User: The target is small ribosomal subunit protein bS16 from Magnetococcus marinus: MAVCIRLARGGKKKKPVYSVVVADKRMARDGRFLEKLGQYIPMKEGGTFAINQERYAHWISQGAKPSETVGKLVAKQQNAAEA

The starting antibody Fv, with heavy (HC) and light (LC) chains each numbered sequentially, is: VH: EVQLVESGGGLVQPGGSLRLSCAASGFTFSSYDMNWVRQAPGKGLEWVGEIESKKDGGTTHYAESVKGRFTISRDDSKNSLYLQMNSLKTEDTAVYYCARELPYKDEDYERYQGFDPWGQGTTVTVSS VL: DIVMTQTPLSLSVTPGQPASISCKSSQSLLVIVDDERLNWVLQKPGQSPQRLIYEASKLHSGVPDRFSGSGSGTDFTLKISRVEAEDVGVYYCMQNRGDPTFGQGTKLEIK

The predicted pose of the binder on its target:
Amino acid sequence: MAVCIRLARGGKKKKPVYSVVVADKRMARDGRFLEKLGQYIPMKEGGTFAINQERYAHWISQGAKPSETVGKLVAKQQNAAEA
Amino acid sequence: EVQLVESGGGLVQPGGSLRLSCAASGFTFSSYDMNWVRQAPGKGLEWVGEIESKKDGGTTHYAESVKGRFTISRDDSKNSLYLQMNSLKTEDTAVYYCARELPYKDEDYERYQGFDPWGQGTTVTVSS
Amino acid sequence: DIVMTQTPLSLSVTPGQPASISCKSSQSLLVIVDDERLNWVLQKPGQSPQRLIYEASKLHSGVPDRFSGSGSGTDFTLKISRVEAEDVGVYYCMQNRGDPTFGQGTKLEIK
């Protein structure tokens, strides 16, 4: 199974809005995804990141592979909550 | 090999108009955002504005100092970038450079390498 | 606009000695975990600007490894480990987090 968790850019170049999406790499290249888990808005207040932690953990448990950027965003959020 | 060549500079009186051109070669011009940067005599660099690639919407953005007076356009079929300068002021006297913004994709996230290349510059003098 | 402040504005260095240039921004240039929108640009005498460093610390292709960049957030540094004659020129920091802005420039000379 080749399921990934990645960013999908929306918005404008100067004001991007990324969706955090679950996608199966075996699906068509038309940009379809299985589920939206959250959103990252890098230009708002030092970067506003929100993700459904329960659904993220579910997909990880099913073998989904997060992109490096998604992994870093989740790790940063977890470290901030621990502090 | 990758090259930008500006032209159209010259002497113009305050209130006049001038159109600069930037000819691109050695890369797929239509895929890149393009910028104008100027440098007044003996001064530092000042960004003038940009035009996005067509696939990013073709939107223009301008520095406040030129907004309403300058217009950036592109003709992808001619690999050319343009700067229309109206209502010129003595403060607009500068060498004008065109520059390509160099993006790259890091997996699912777009990053930027700044401006590369820069053209050789064309000189605009606004004087009575 | 994001204001970029360079220090020093002028630097005179003996060949073979190190040089260091500071650049401070009026707001953070960090977009994501490690995407610092800070660039260093060199303009040699009589020439067009040329790229040196992007993302605060990454060298462009063809830039000698005696150049290095560091810093994050609002404080950035360009270092030259051993200055050579061809390094003479004006160094600019530039942010591309928003509409680009440049520092005032630092003129590097050989004494």

Model: All structures and binding changes here are computed predictions for each variant, not measurements.

User: Tell me if LC I32W/V33E compromises binding.

Model: No, predicted binding is about the same, so the starting design remains the reference. LC W32 keeps isoleucine's contacts with target T69 and L73 but trades Y40 for K72. LC E33 adds a salt bridge to target K72 while LC D34 loses its own, so gains and losses may cancel.

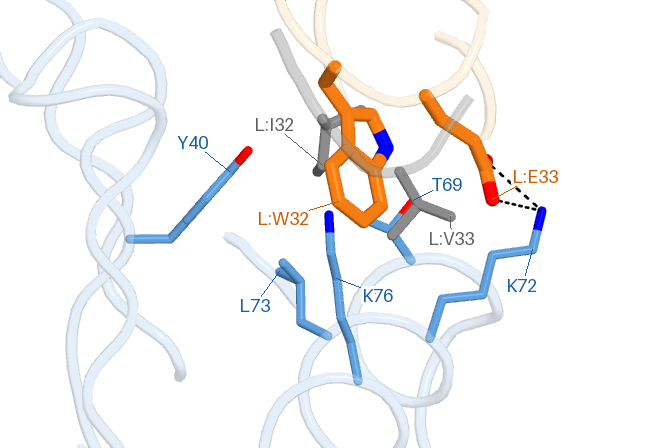
LC I32W/V33E near target Y40, T69, K72 and L73, with old side chains gray, new ones orange and target residues blue. Each close-up shows one of several predicted models, with close polar atoms joined by dashes; the text counts only contacts that most of the models share.

User: How would HC G57S with LC E36D change the interaction?

Model: It likely wouldn't change it, and the reference stays. Neither position makes a lasting modelled contact with the target, before or after replacement.

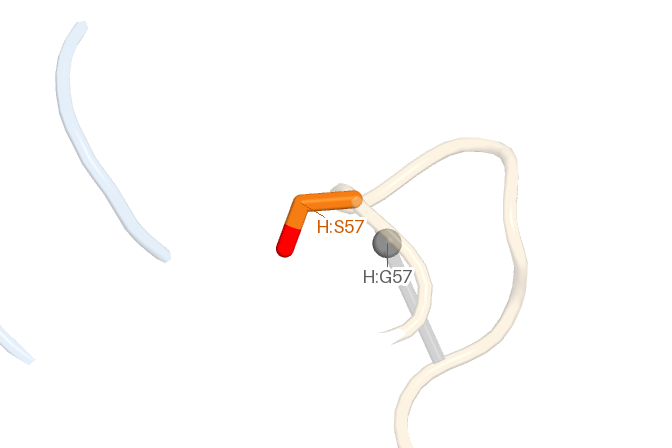
HC G57S, with no target residue close enough to draw.

User: Does HC D56Q with LC I32Q leave binding intact?

Model: No, it is predicted to impair binding. HC Q56 loses aspartate's salt bridge to target R9, and LC Q32 keeps target Y40 but lets go of T69 and L73. Either the missing charge or the reduced hydrophobic contact could be responsible.

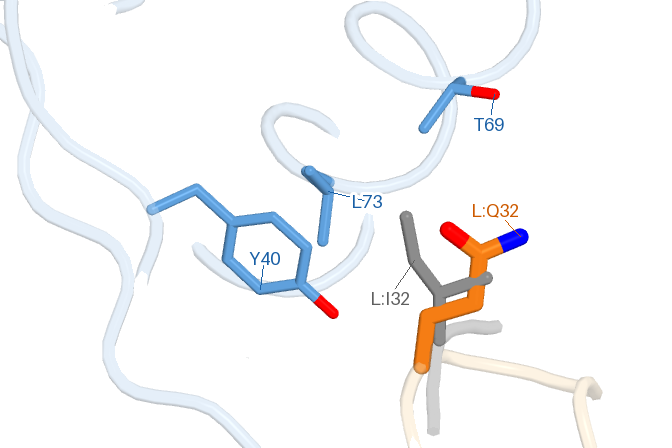
LC I32Q with target Y40, T69 and L73.

User: How does HC D33Q/Y109I fare compared with the reference?

Model: It fares worse in the prediction. HC Q33 still lies against target K13 but loses the salt bridge, as does HC E101. HC I109 touches target Y18, as tyrosine does. Weaker charge pairing is a plausible cause, though the two replacements aren't separated.

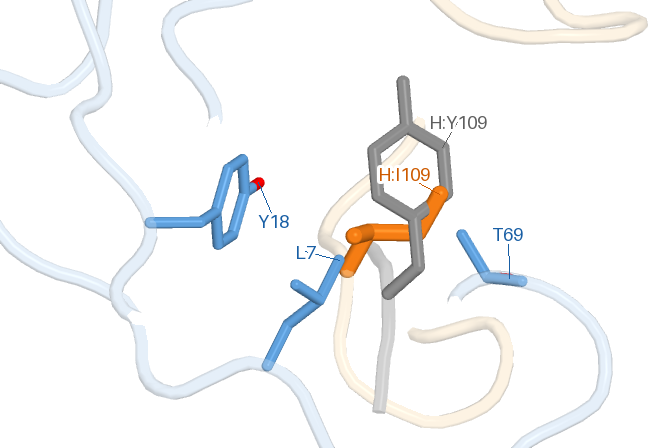
HC Y109I with target L7, Y18 and T69.

User: Is HC D108T with LC D99Y expected to enhance or reduce affinity?

Model: It is expected to reduce it greatly. In the reference, HC D108 rests against target R6 and L7 and hydrogen-bonds to the L7 backbone and S67, while LC D99 only grazes target K14. The variant cannot be placed reliably, so the loss of an anchor at HC 108 is only an inference.

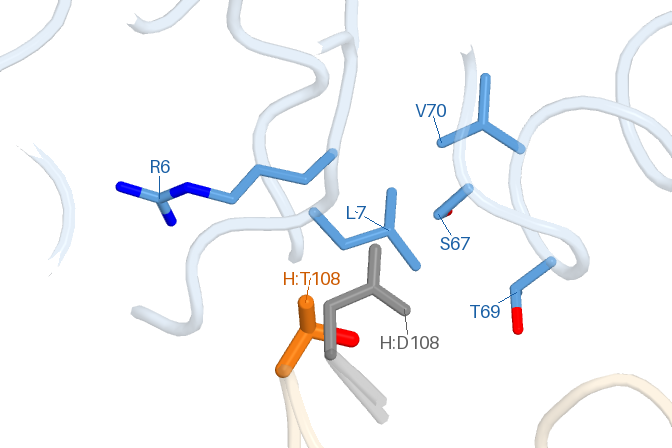
HC D108T with target R6, L7, S67, T69 and V70.

User: State how HC E101L alters the interaction.

Model: The predicted interaction is diminished. HC E101 forms a salt bridge with target K13, whereas leucine finds no stable partner. HC D56 picks up a bridge to that lysine, apparently without compensating, which suggests that the placement of the acid matters.

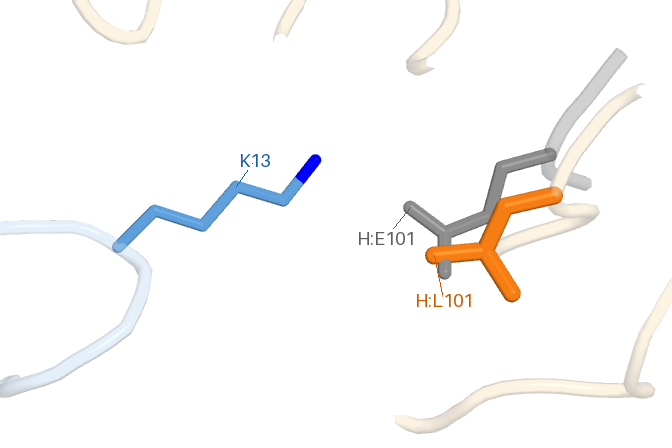
HC E101L with target K13.

User: Tell me if HC D33W compromises binding.

Model: Yes, predicted binding is compromised. The replacement removes an aspartate that touches target K13 and pairs with its charge. The variant's pose is uncertain, but a bulky, neutral ring probably suits that lysine poorly.

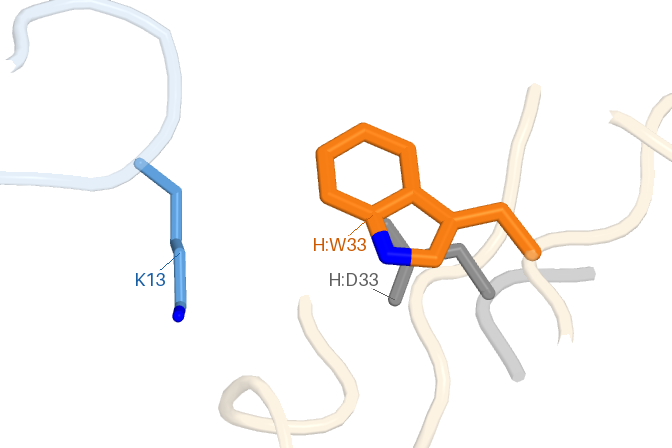
HC D33W with target K13.

User: How would HC Y109V with LC D99F change the interaction?

Model: It would be expected to weaken it. HC V109 retains contact with target Y18, while LC F99 loses aspartate's faint touch on target K14. HC D33 and E101 both lose their bridges to target K13, so the cost may be indirect.

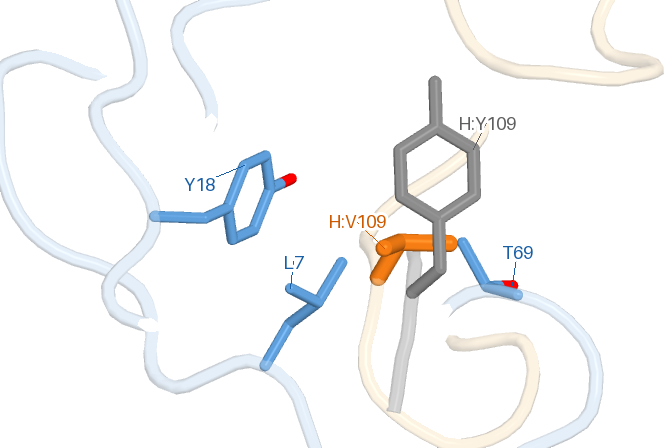
HC Y109V with target L7, Y18 and T69.

User: Does HC E107H with LC V31Y/I32W leave binding intact?

Model: No, it impairs modelled binding. LC Y31 keeps valine's contacts, and LC W32 adds target L7 and Y18. However, HC H107 leaves target S67 and E68 for R29, and HC D108 loses its hydrogen bond to the target L7 backbone. Disturbing this HC loop may outweigh the extra packing.

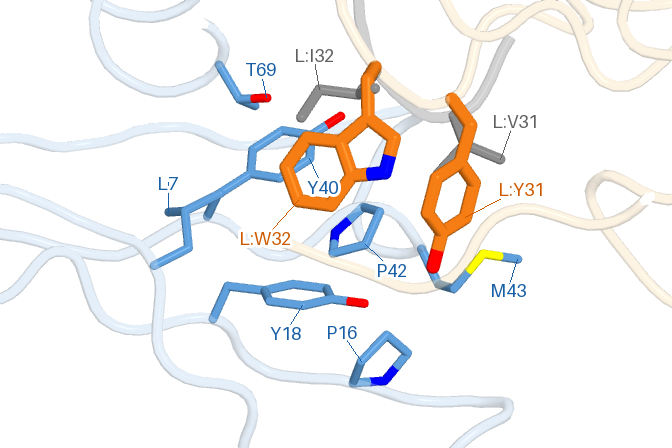
LC V31Y/I32W with target L7, Y18, Y40, P42 and M43.

User: How does HC Y109K/Y112K with LC V31M fare against the reference?

Model: It is predicted to fare far worse, with no dependable pose. In the reference, HC Y109 meets target Y18, HC Y112 meets target K13, and LC V31 meets target P42 and M43. The basic surface may repel two new lysines, but no replacement is isolated.

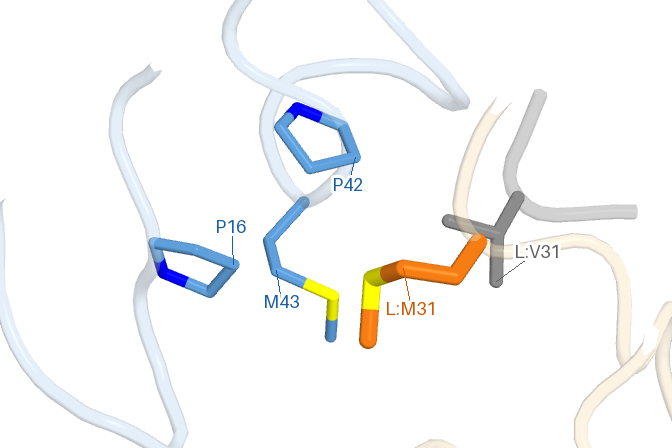
LC V31M with target P16, P42 and M43.

User: Is LC V31F/R97W expected to enhance or reduce affinity?

Model: It is expected to enhance it greatly, and this becomes the reference. LC F31 keeps the backbone hydrogen bond to target Y40 and the contact with P42, and now reaches Y18. LC W97 stays against target M43 but loses arginine's hydrogen bond to the P42 backbone. Fuller coverage of this hydrophobic patch may explain the pair's gain.

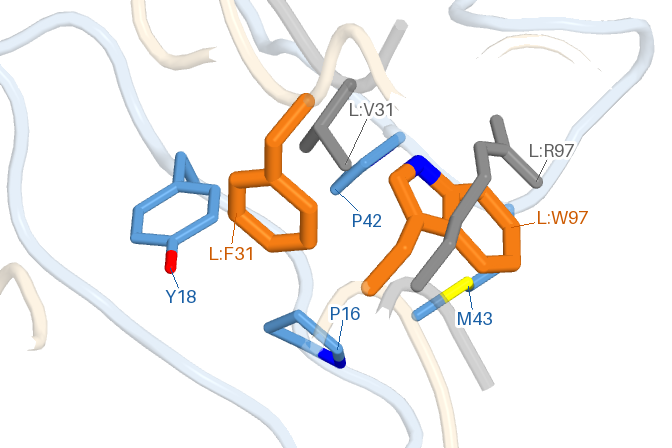
LC V31F/R97W with target P16, Y18, P42 and M43.

User: State how HC P103V with LC F31H/W97R alters the interaction.

Model: It leaves the predicted interaction essentially unaltered, so the reference stands. HC 103 stays off the target. LC H31 packs much like phenylalanine and adds a hydrogen bond to target Y18, while LC R97 regains its bond to target P42. This hints that the ring at LC 31 matters more than tryptophan at LC 97.

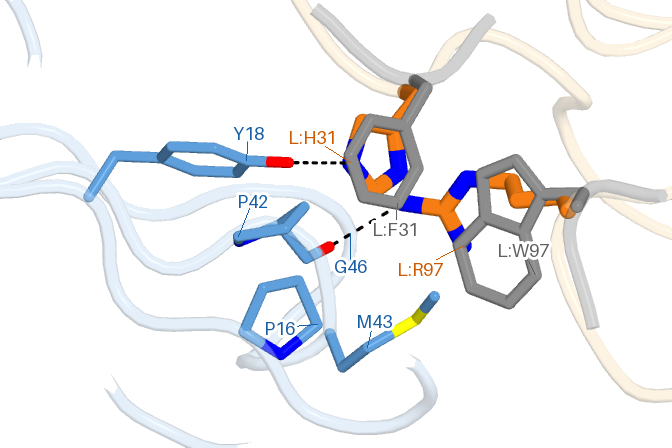
LC F31H/W97R with target Y18, P42 and M43.

User: Tell me if HC D33Y/E52Y with LC W97M compromises binding.

Model: Yes, severely, according to the prediction. HC Y33 loses aspartate's hold on target K13, and although HC Y52 still touches that lysine, the bridges from HC E50 and E101 disappear. LC M97 keeps the contact with target M43, so the disrupted acidic cluster is the likelier cause.

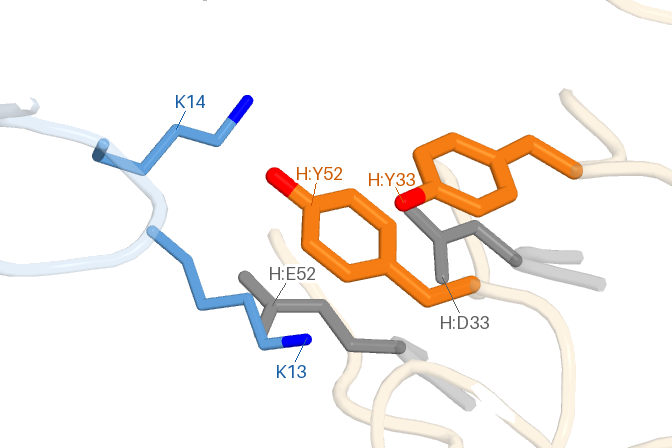
HC D33Y/E52Y with target K13 and K14.

User: How would LC D34Q/W97M change the interaction?

Model: Little change is predicted, and neither replacement is kept. LC Q34 turns a salt bridge with target K72 into a hydrogen bond, but also removes a negative charge near target E68, perhaps an even trade. LC M97 rests on target M43 as tryptophan does.

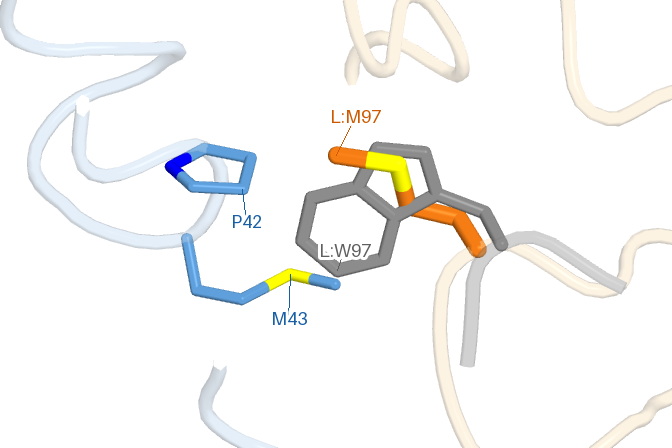
LC W97M with target P42 and M43.

User: Does LC E36Q/W97R/G98D leave binding intact?

Model: Yes, and it improves predicted binding, becoming the reference. LC R97 exchanges packing against target M43 for a hydrogen bond to the P42 backbone, while LC F31 picks up that methionine. LC 36 stays out of contact, and LC 98 only brushes target K14 before and after. An acid near that lysine may help, but the contacts don't clearly explain the gain.

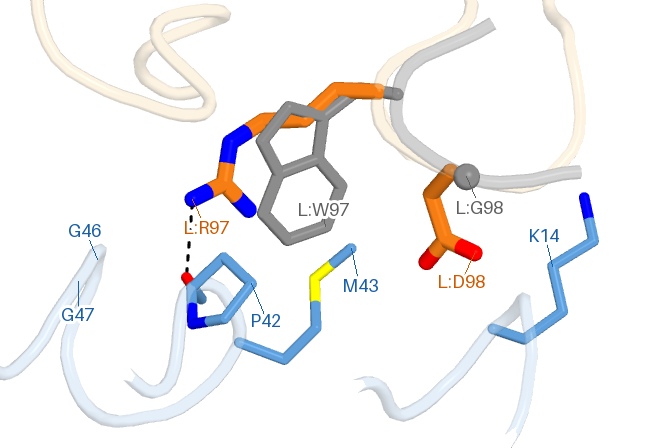
LC W97R/G98D with target K14, P42 and M43.

User: How does LC I32N fare compared with the reference?

Model: It fares far worse in the prediction. LC I32 lies against target Y18, Y40 and L73, whereas asparagine retains only Y40. A small polar side chain seems unable to cover this hydrophobic surface.

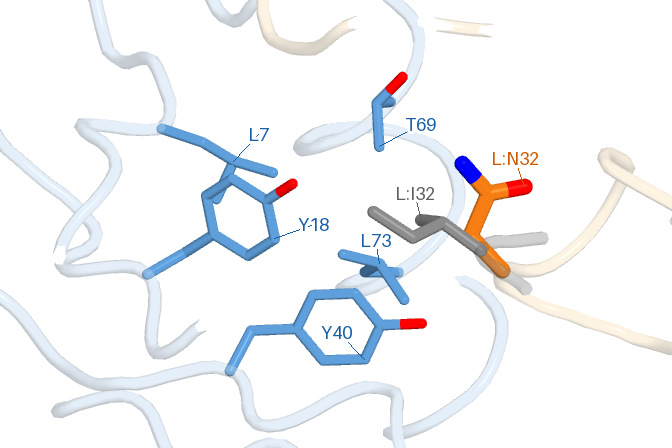
LC I32N with target Y18, Y40 and L73.

User: Is HC E52Y expected to enhance or reduce affinity?

Model: It is expected to reduce it sharply. Tyrosine keeps glutamate's contact with target K13 and adds K14, but HC E50 loses its bridge to target K13 and HC D33 no longer packs there. The ring probably crowds the acidic cluster while removing one of its charges.

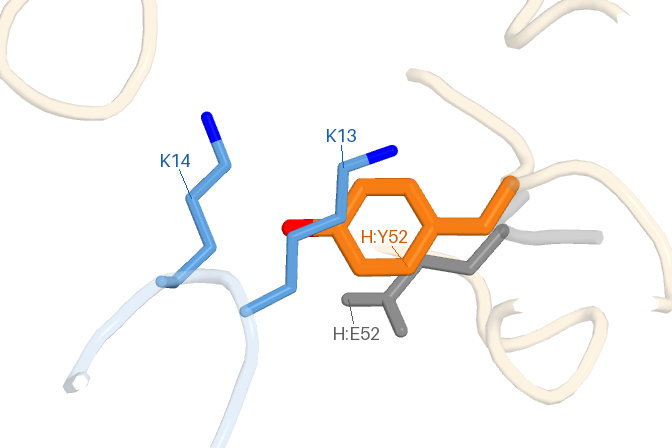
HC E52Y with target K13 and K14.

User: State how HC Y104E alters the interaction.

Model: The predicted interaction is slightly enhanced, making this the reference. Neither side chain contacts the target consistently. Elsewhere, HC D108 gains a hydrogen bond to target T69 and HC E110 a salt bridge to target R9, though HC E107 loses its bond to target E68. The benefit may come from a loop adjustment or added negative charge.

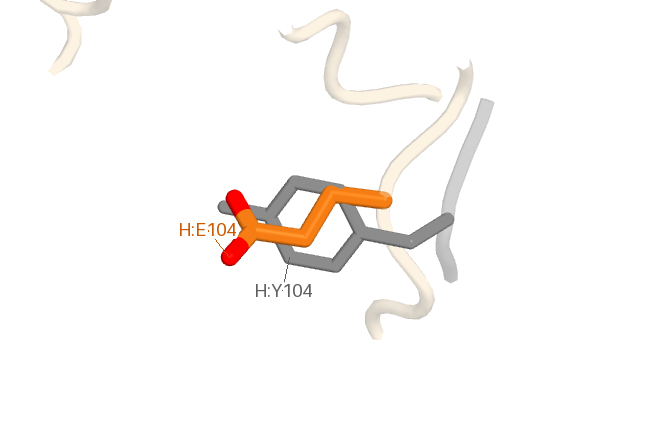
HC Y104E, with no target residue close enough to draw.

User: Tell me if LC Q36E compromises binding.

Model: No, predicted binding is intact but no better, so LC Q36 stays. Neither residue holds a contact with the target, which suggests that LC E36Q contributes little to the earlier gain.

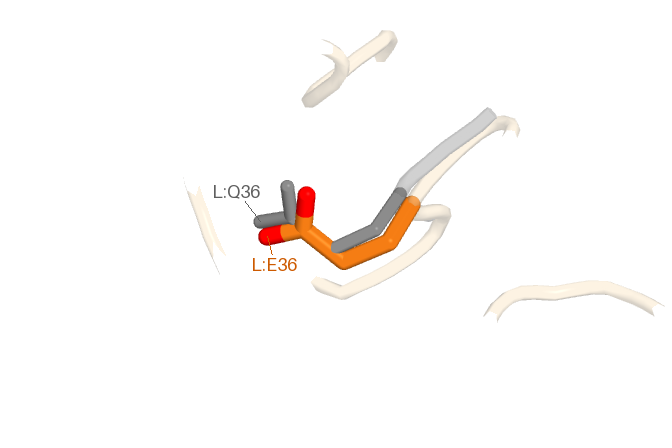
LC Q36E, with no target residue close enough to draw.

User: Which design is best overall, and what does this target want from a binder?

Model: The best carries HC Y104E and LC V31F/E36Q/G98D. It has a confidently modelled interface and is predicted to bind far better than the start: VH: EVQLVESGGGLVQPGGSLRLSCAASGFTFSSYDMNWVRQAPGKGLEWVGEIESKKDGGTTHYAESVKGRFTISRDDSKNSLYLQMNSLKTEDTAVYYCARELPEKDEDYERYQGFDPWGQGTTVTVSS VL: DIVMTQTPLSLSVTPGQPASISCKSSQSLLFIVDDQRLNWVLQKPGQSPQRLIYEASKLHSGVPDRFSGSGSGTDFTLKISRVEAEDVGVYYCMQNRDDPTFGQGTKLEIK

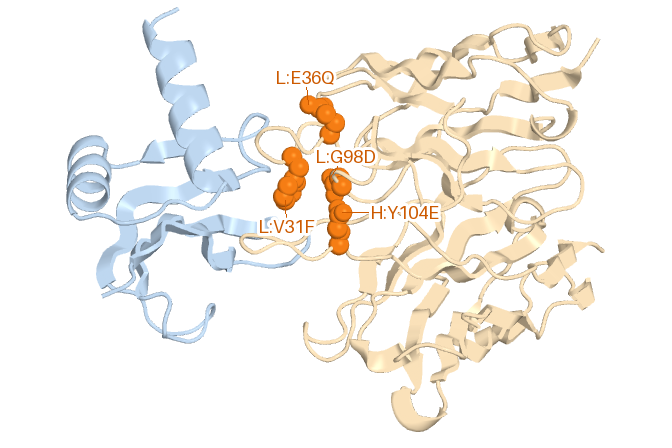
The final complex, with the target pale blue, the binder pale orange and side chains that differ from the start as orange spheres.

The predictions favor acids around target K13 and K14. HC D33, E50 and E101 and LC D99 supply the salt bridges, with HC E52 and Y112 packed alongside. Single replacements of HC 33, 52 or 101 with larger, uncharged residues all lower predicted binding.

They also favor preserving the HC loop in which D108 hydrogen-bonds to target L7, S67 and T69, HC Y109 lies against target Y18, and HC E110 pairs with target R9. The evidence for HC 108 and 109 comes only from combined replacements, and that for HC 110 from contacts alone.

On the hydrophobic surface spanning target Y18, Y40, P42, M43 and L73, they favor a nonpolar LC 32, such as isoleucine, and a ring at LC 31. Phenylalanine and histidine both appear to serve there, though the one combination containing tyrosine fares worse. LC 97 seems to tolerate arginine, tryptophan or methionine, and LC 36 matters little. The predictions argue against polar amides at LC 32, bulky rings in the acidic cluster and, less certainly, new lysines facing this basic target.